The target is a peroxiredoxin from Thiotrichaceae, with the sequence: MTTHTSKNDDNPPKKRRWLRWLLEALVILAIIFGVRTWQQRGMLEGEAPDFERTVLSGEVIHLDDYRGKPVLLHFWASWCPMCELEQSSITGIANDWKVITIAFQSGGTEEVQRYMERKGITEWVTVVDEDGSLANQYGIKGVPTSYVLDEEGMIRFREVGLTSGWGLRLRLWMADWLV

The starting antibody Fv, numbered sequentially along each chain and prefixed H: for heavy or L: for light (target residues have no prefix), is: VH: DVQLQESGPSLVKPSQTLSLTCSVTGDSINSGRWSWIRKFPGNRLEYMGYVISSGNTAYNPSLKSRISITRDTSKNQYYLDLNSVTTEDTATYYCANDSIGYWGQGTLVTVSA VL: DIVLTQSPATLSVTPGNSVSLSCRASQSVLLFLHWYQQKSHESPRLLIKYATTLESGIPSRFRGRGRGTRFRLSINSVETEDFGMYFCQQILNDTSTFGGGTKLEIK

Here is the predicted structure of the unmutated complex.
Amino acid sequence: MTTHTSKNDDNPPKKRRWLRWLLEALVILAIIFGVRTWQQRGMLEGEAPDFERTVLSGEVIHLDDYRGKPVLLHFWASWCPMCELEQSSITGIANDWKVITIAFQSGGTEEVQRYMERKGITEWVTVVDEDGSLANQYGIKGVPTSYVLDEEGMIRFREVGLTSGWGLRLRLWMADWLV
Amino acid sequence: DVQLQESGPSLVKPSQTLSLTCSVTGDSINSGRWSWIRKFPGNRLEYMGYVISSGNTAYNPSLKSRISITRDTSKNQYYLDLNSVTTEDTATYYCANDSIGYWGQGTLVTVSA
Amino acid sequence: DIVLTQSPATLSVTPGNSVSLSCRASQSVLLFLHWYQQKSHESPRLLIKYATTLESGIPSRFRGRGRGTRFRLSINSVETEDFGMYFCQQILNDTSTFGGGTKLEIK
């Protein structure tokens, strides 16, 4: 028994198929924008608050010293499973871009350093935010949370929750272009 | 190396409070996620709850009215209190650090008259 | 609540053969699933974290696969030390849940 389907004999021209795919793409983009807008509500905009902090290596850094190139600010915690899942992505990005990580409410210098040794992330440039004051200054409500700054220190992208490494790299690349 | 050790009574009477201590060595409880987990006869595991660096807790909803997890960072210990126990609370109780996958040896607690 | 259903409940195998254990979640847990082994009178031992990542010190004969709602733990060439209970755990929620376990026993 042979089933015969007359597909393309009466099909509309290419422009109807083209229009349908365009509409599907627009719907997908609208969903993406809607989700991103909802996730970003209450986050900081504009110029990133400056800070001066001692990183785990003992060096004193100022956020303003990182002007001239895009910067990823990445907030994480030692008790956060999503943050652990992102560790390899953040490590990879740090090889190519300026990354400052902030250890949110994960103990003091010794505790954070020990955790980073166990996870193999000791090469991260990391600020210890034991009491959460820096996270509060940045409006952080949960971890992981990332800010992408442009070369002038302006917040161009804000990401809450698990984010892909290629997605963060694209945002850094776009922040470089926007200047 | 991180080591966790449970301590407390092995026998508790019904309606009393089950109180256990987890003593942690080799790391500070001021970082990470510190949990209580129990295993019932018949090999069923139940996650009871945790405390984290900030002192915040989360509890299994089925236990929320009866459970309290607290800590003492000066002693590097955290605690389980389970109120109004019944024979159904008989289990082996474990403390664990979820962040690095370390578990204590477990302590059997029997609830019987 | 996210329910984890492990199957089979008991799996009998002759050492040297390979096995595969199943864990199914009632809703997507993405990659937030761990596998544990527990031998008699021992504490659980983390084998696989985040569905596929082998924990340090765990033999390479253990392999995790899956995402979303369907997960498997494979053991190539089972050794006598591998017999015991195996549990999956979802860690997506603040308080997690465990599967009912699979007993791996000698055939």

All structures and effects on binding described here are computed predictions, not laboratory measurements.

## Step 1: Two small residues

What does H:G32S/H:S99Y, in CDR-H1 and CDR-H3, do to the design?

Result: It is expected to hurt greatly. Beforehand, both residues hydrogen-bond to S78, and the H:S99 backbone also bonds to K119. Afterward, the binder cannot be placed reliably. Larger side chains may crowd this close approach, though either swap could be responsible.

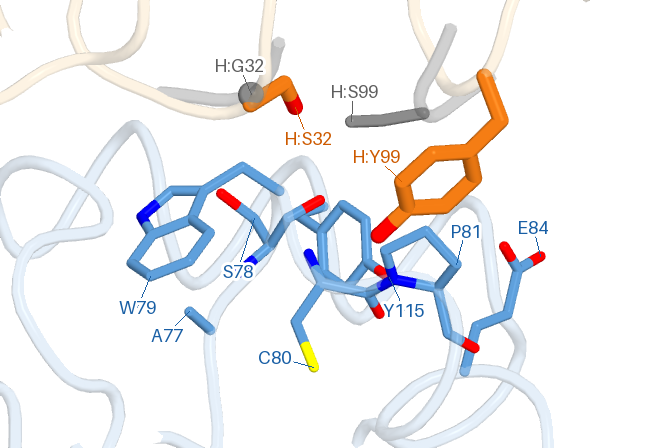
H:G32S/H:S99Y laid onto the earlier pose near S78, W79 and P81, with old side chains gray, new ones orange and target residues blue. The close-ups each come from a single predicted structure, whose polar contacts are dashed; the text counts only contacts that most of the models share.

## Step 2: Around W79

How does H:R33M/H:I52W, in CDR-H1 and CDR-H2, compare with the start?

Result: It is a far poorer predicted binder. Both original side chains rest against W79, and the variant has no dependable pose. Methionine removes a charge and tryptophan adds bulk, so the pair may no longer fit around the target's ring.

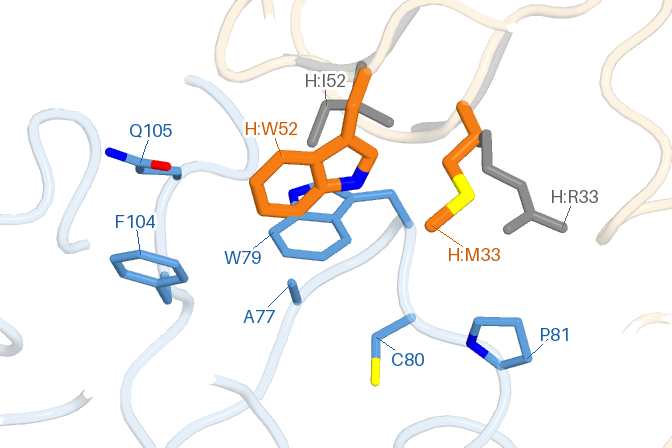
H:R33M/H:I52W laid onto the earlier pose near W79, F104 and Q105.

## Step 3: Aspartate and glycine

What follows from H:S99D/L:L30G?

Result: The modelled interaction gets much weaker, and no clear binding geometry remains. L:L30, in CDR-L1, has no consistent contact to lose. Aspartate may bury a charge where serine bonds to the S78 backbone, or glycine may loosen the light-chain loop.

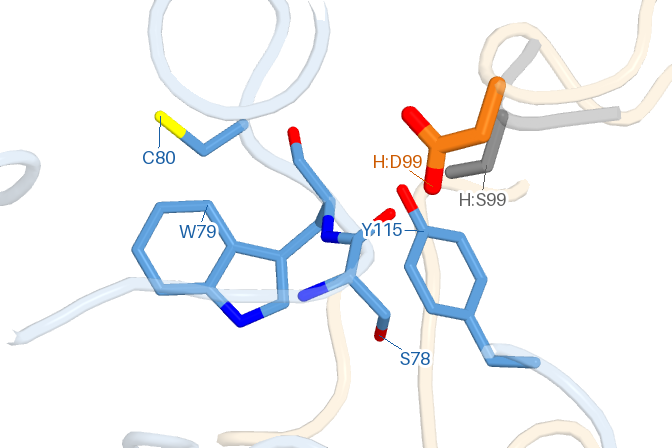
H:S99D laid onto the earlier pose near S78, W79 and Y115.

## Step 4: Histidine and lysine

Does H:G32H/L:Y50K help or hurt?

Result: It underperforms badly in silico, leaving the pose uncertain. L:Y50, in CDR-L2, originally lies against the helical residues P81, E84 and L85, hydrogen-bonding to E84 and the P81 backbone. Lysine probably cannot replace that broad ring, while histidine may disturb the H:G32 backbone bond to S78.

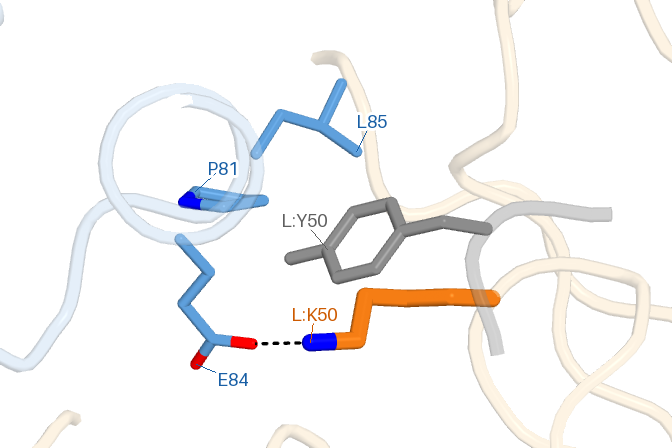
L:Y50K beside P81, E84 and L85.

## Step 5: One extra carbon each

How does H:S99T/L:D94E fare?

Result: The modelled interaction gets weaker. H:T99 loses serine's bonds to S78 and K119 and only grazes P81, E84 and K119, while H:S53 loses its bond to the Q105 backbone. The CDR-L3 residue has no lasting contact before or after L:D94E, so threonine's branch is the likelier cause.

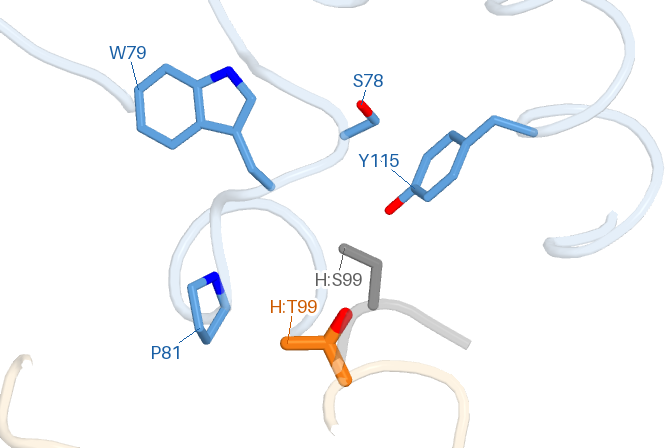
H:S99T near S78, W79, P81 and Y115.

## Step 6: Glycine and leucine

What is the effect of H:D27G/H:I52L?

Result: Predicted binding falls sharply, and no trustworthy pose emerges. Glycine removes the CDR-H1 carboxylate that forms salt bridges with the helical residues R114 and R118. Losing that charge pairing is a plausible cost, but leucine also reshapes the side chain facing W79.

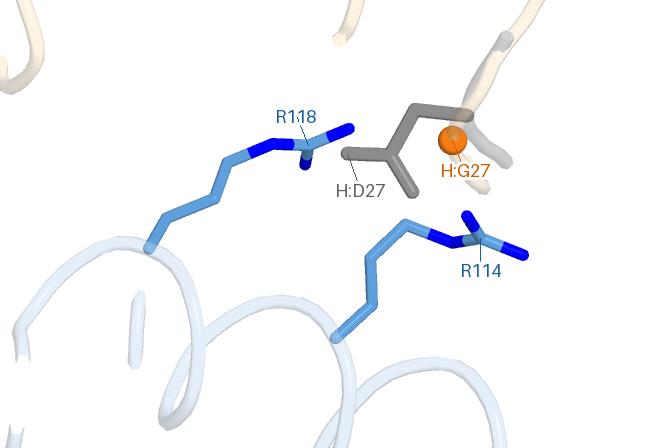
H:D27G laid onto the earlier pose beside R114 and R118.

## Step 7: Two tyrosines

Where does H:R33Y/L:F32Y leave the design?

Result: It becomes a much poorer predicted binder, with no settled placement. Originally H:R33 touches W79, and L:F32, in CDR-L1, covers P81, M82, L85 and L162. That nonpolar patch may have little to offer a tyrosine hydroxyl, although the two swaps cannot be separated.

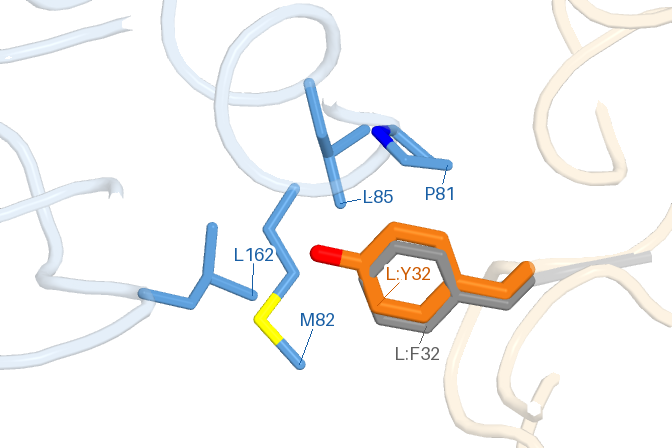
L:F32Y laid onto the earlier pose beside P81, M82, L85 and L162.

## Step 8: Asparagine and serine

What happens with H:S28N/H:I52S?

Result: The pair is expected to hurt severely, and its new contacts cannot be read reliably. H:S28, in CDR-H1, starts out touching and hydrogen-bonding to E111, a spacing that the longer asparagine may miss. H:I52S also strips away nonpolar surface that meets W79.

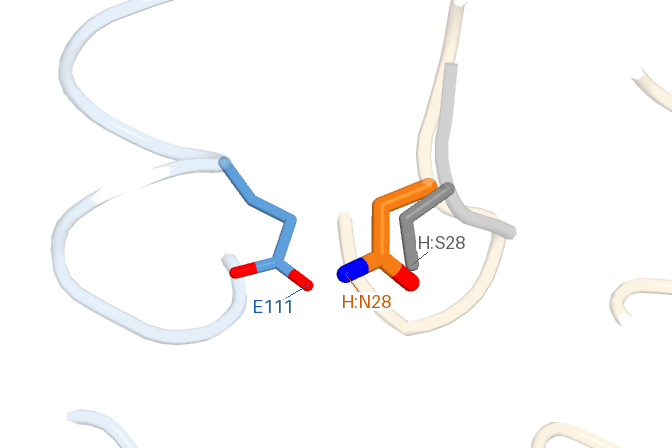
H:S28N laid onto the earlier pose beside E111.

## Step 9: Valine and isoleucine

How does the prediction respond to H:I52V/L:N93I?

Result: The variant underperforms in silico. Valine still meets W79, the CDR-L3 position makes no regular contact in either form, and H:S54 gains contact with Q105. These contacts do not explain the decline.

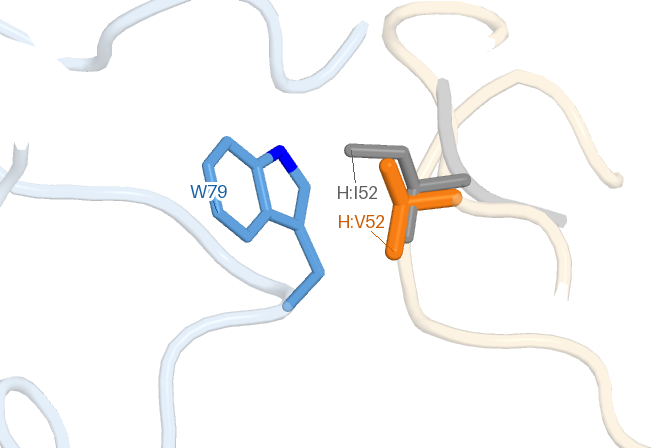
H:I52V beside W79.

## Step 10: An amide and a hydroxyl

What comes of H:I100Q/L:F32Y?

Result: The modelled interaction becomes far weaker, with no convincing pose, so the start remains the best design so far. H:I100, in CDR-H3, originally leans on R118, and L:F32 on the patch around M82. Both swaps add polarity where nonpolar contact may be preferred.

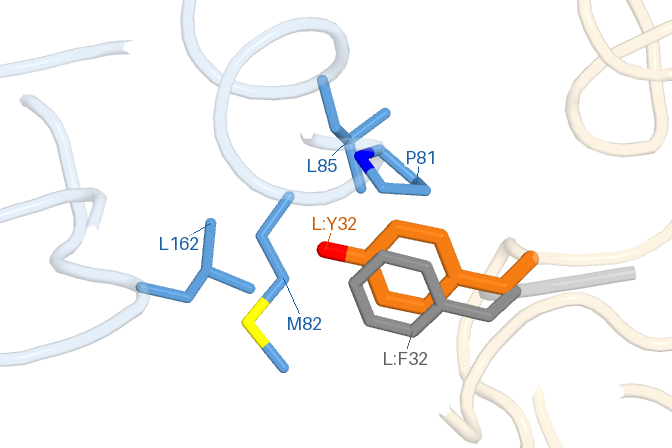
L:F32Y near P81, M82, L85 and L162.

## Step 11: Glutamine and tryptophan

Does H:N56Q/H:I100W help or hurt?

Result: It is expected to help, and both swaps are carried forward. Where isoleucine reaches only R118, H:W100 lies against S78, Y115 and R118, and H:Y102 gains a hydrogen bond to R118. Meanwhile, H:S99 loses both its bonds and L:L31 leaves L85.

The CDR-H2 residue has no stable contact before or after H:N56Q, so tryptophan is the likelier contributor. Its broad ring is well suited to lying against aromatic and arginine side chains.

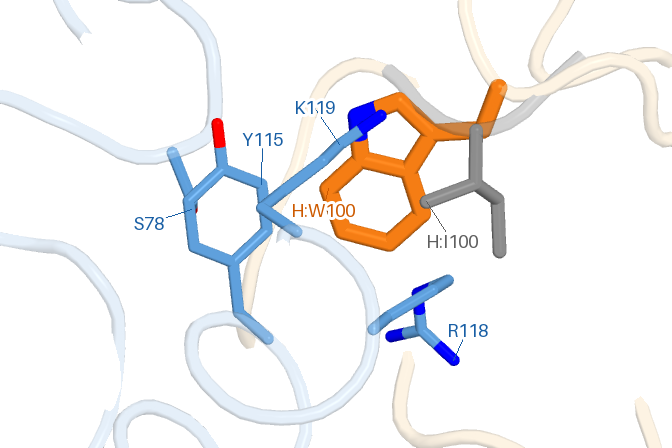
H:I100W beside S78, Y115, R118 and K119.

## Step 12: From rings to branches

How does H:W100V/L:F32L compare with the best design so far?

Result: It is a poorer predicted binder. Valine keeps only R118, L:L32 no longer reaches L162, and H:Y102 loses its bond to R118. H:S99 regains its S78 bond and L:L31 returns to L85, but these apparently cannot make up for the lost surface.

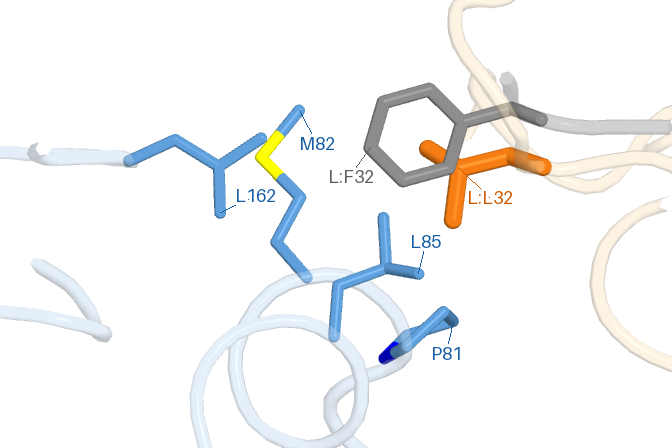
L:F32L beside P81, M82, L85 and L162.

## Step 13: Two leucines

What does H:W100L/L:I91L do?

Result: The modelled interaction weakens. Neither leucine holds a contact, whereas H:W100 spans S78, Y115 and R118 and L:I91, in CDR-L3, meets P81. The H:Y102 bond to R118 also goes. A new bond from H:S53 to W79 and renewed contact between L:L31 and L85 seem insufficient compensation.

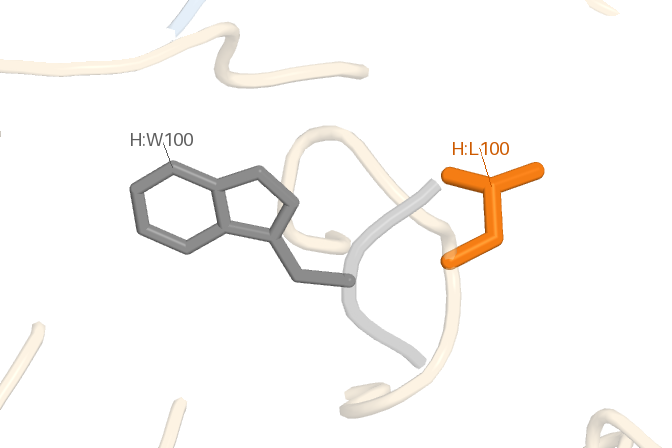
H:W100L with the old binder laid onto the new pose and no target residue near enough to draw.

## Step 14: Isoleucine and leucine

And how does H:W100I/L:F32L fare?

Result: It underperforms in silico. H:I100 touches only R118, L:L32 keeps just P81 and M82, and H:Y102 loses its R118 bond, although H:S99 and L:L31 recover their starting contacts. Every replacement of H:W100 has accompanied a decline, suggesting that its ring matters, though each comes with a second swap.

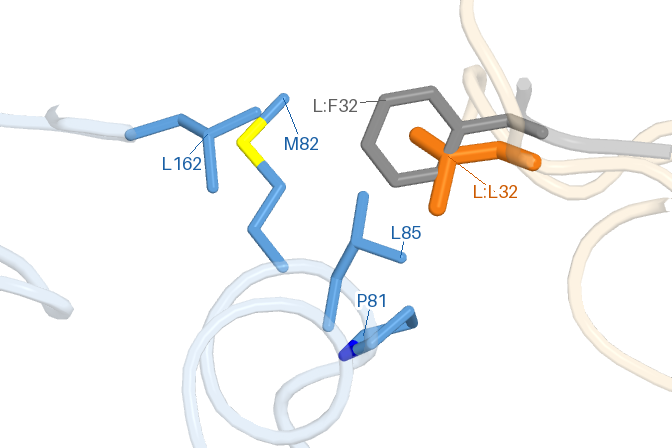
L:F32L shown with P81, M82, L85 and L162.

## Step 15: Neighbors in CDR-H2

What follows from H:S53G/H:S54P?

Result: The modelled interaction gets stronger, and both swaps join the best design so far. Glycine gives up the bond to the Q105 backbone, but proline rests against Q105, which H:S54 only brushes. H:D27 gains close contact with R114, while the bonds from H:N30 to E130 and H:Y102 to R118 disappear. Flexible glycine beside rigid proline may favor a turn that fits this target loop.

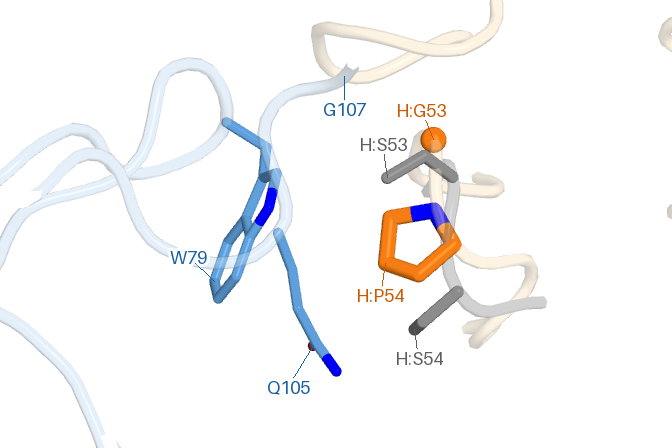
H:S53G/H:S54P near W79, Q105 and G107.

## Step 16: Around P81

What is the effect of L:F32L/L:I91L?

Result: The pair outperforms the best design so far in silico and is kept. L:L32 holds P81, M82 and L85 but loses L162, while L:L91 sits against P81, which isoleucine by now only skims. A snugger fit around P81 may outweigh two further losses: the salt bridge from framework residue L:K49 to E84, and the L:Y50 bond to the P81 backbone.

Each swap appeared earlier in weaker predicted binders that also lacked H:W100, which points further to tryptophan's removal as the cost there.

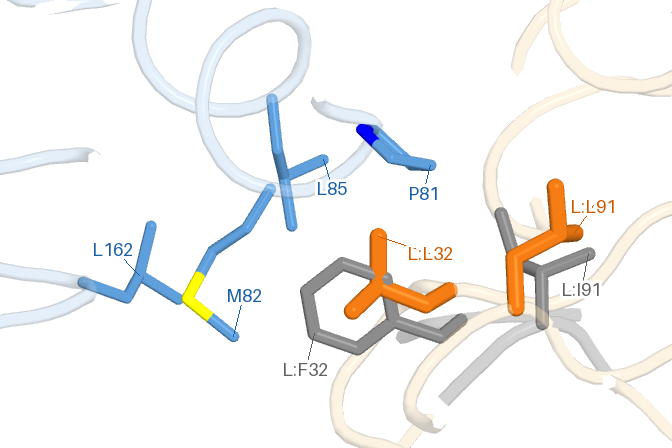
L:F32L/L:I91L beside P81, M82, L85 and L162.

## Step 17: Histidine and tyrosine

Where does H:Y102H/L:L32Y leave the design?

Result: It is a far poorer predicted binder, and neither swap is kept. L:Y32 retains M82 and L85 but loses P81, and H:H102, in CDR-H3, loses a faint contact with R118. H:N30 and H:W100 lose bonds to the G107 and S78 backbones respectively, and H:D27 rests less closely on R114, although the H:S99 bonds and L:K49 salt bridge return. Tyrosine may fit the nonpolar patch badly and shift the wider interface.

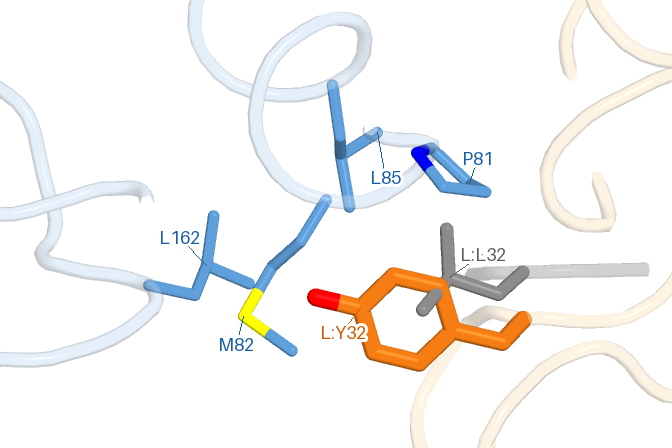
L:L32Y beside P81, M82, L85 and L162.

## The final design

The best design overall comes from step 16 and is a far better predicted binder than the start. It carries H:S53G/H:S54P/H:N56Q/H:I100W/L:F32L/L:I91L.

Its sequence is: VH: DVQLQESGPSLVKPSQTLSLTCSVTGDSINSGRWSWIRKFPGNRLEYMGYVIGPGQTAYNPSLKSRISITRDTSKNQYYLDLNSVTTEDTATYYCANDSWGYWGQGTLVTVSA VL: DIVLTQSPATLSVTPGNSVSLSCRASQSVLLLLHWYQQKSHESPRLLIKYATTLESGIPSRFRGRGRGTRFRLSINSVETEDFGMYFCQQLLNDTSTFGGGTKLEIK

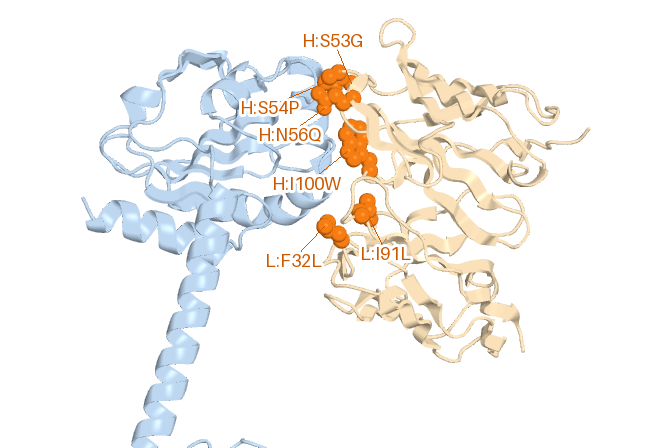
The whole final complex, with the target pale blue, the binder pale orange and side chains that differ from the start as orange spheres.

## What this target wants

The predictions favor a large aromatic side chain at H:100, against S78, Y115 and R118. In CDR-H1 they favor keeping acidic H:D27 opposite R114 and R118, with the compact residues H:S28, H:N30, H:S31 and H:G32 supplying hydrogen bonds around E111, G107 and S78. H:R33 and H:I52 cover W79, while a glycine-proline pair and the H:Q56 amide suit the loop at Q105.

On the light chain, the predictions favor nonpolar leucines at L:31, L:32 and L:91 over P81, M82 and L85, with L:Y50 adding a ring and a hydrogen bond to E84.

They argue against tyrosine at L:32, larger residues at H:32 or H:99, and replacing H:I52 or H:W100. Because every swap comes in a pair, these preferences are inferences from computed patterns rather than isolated effects.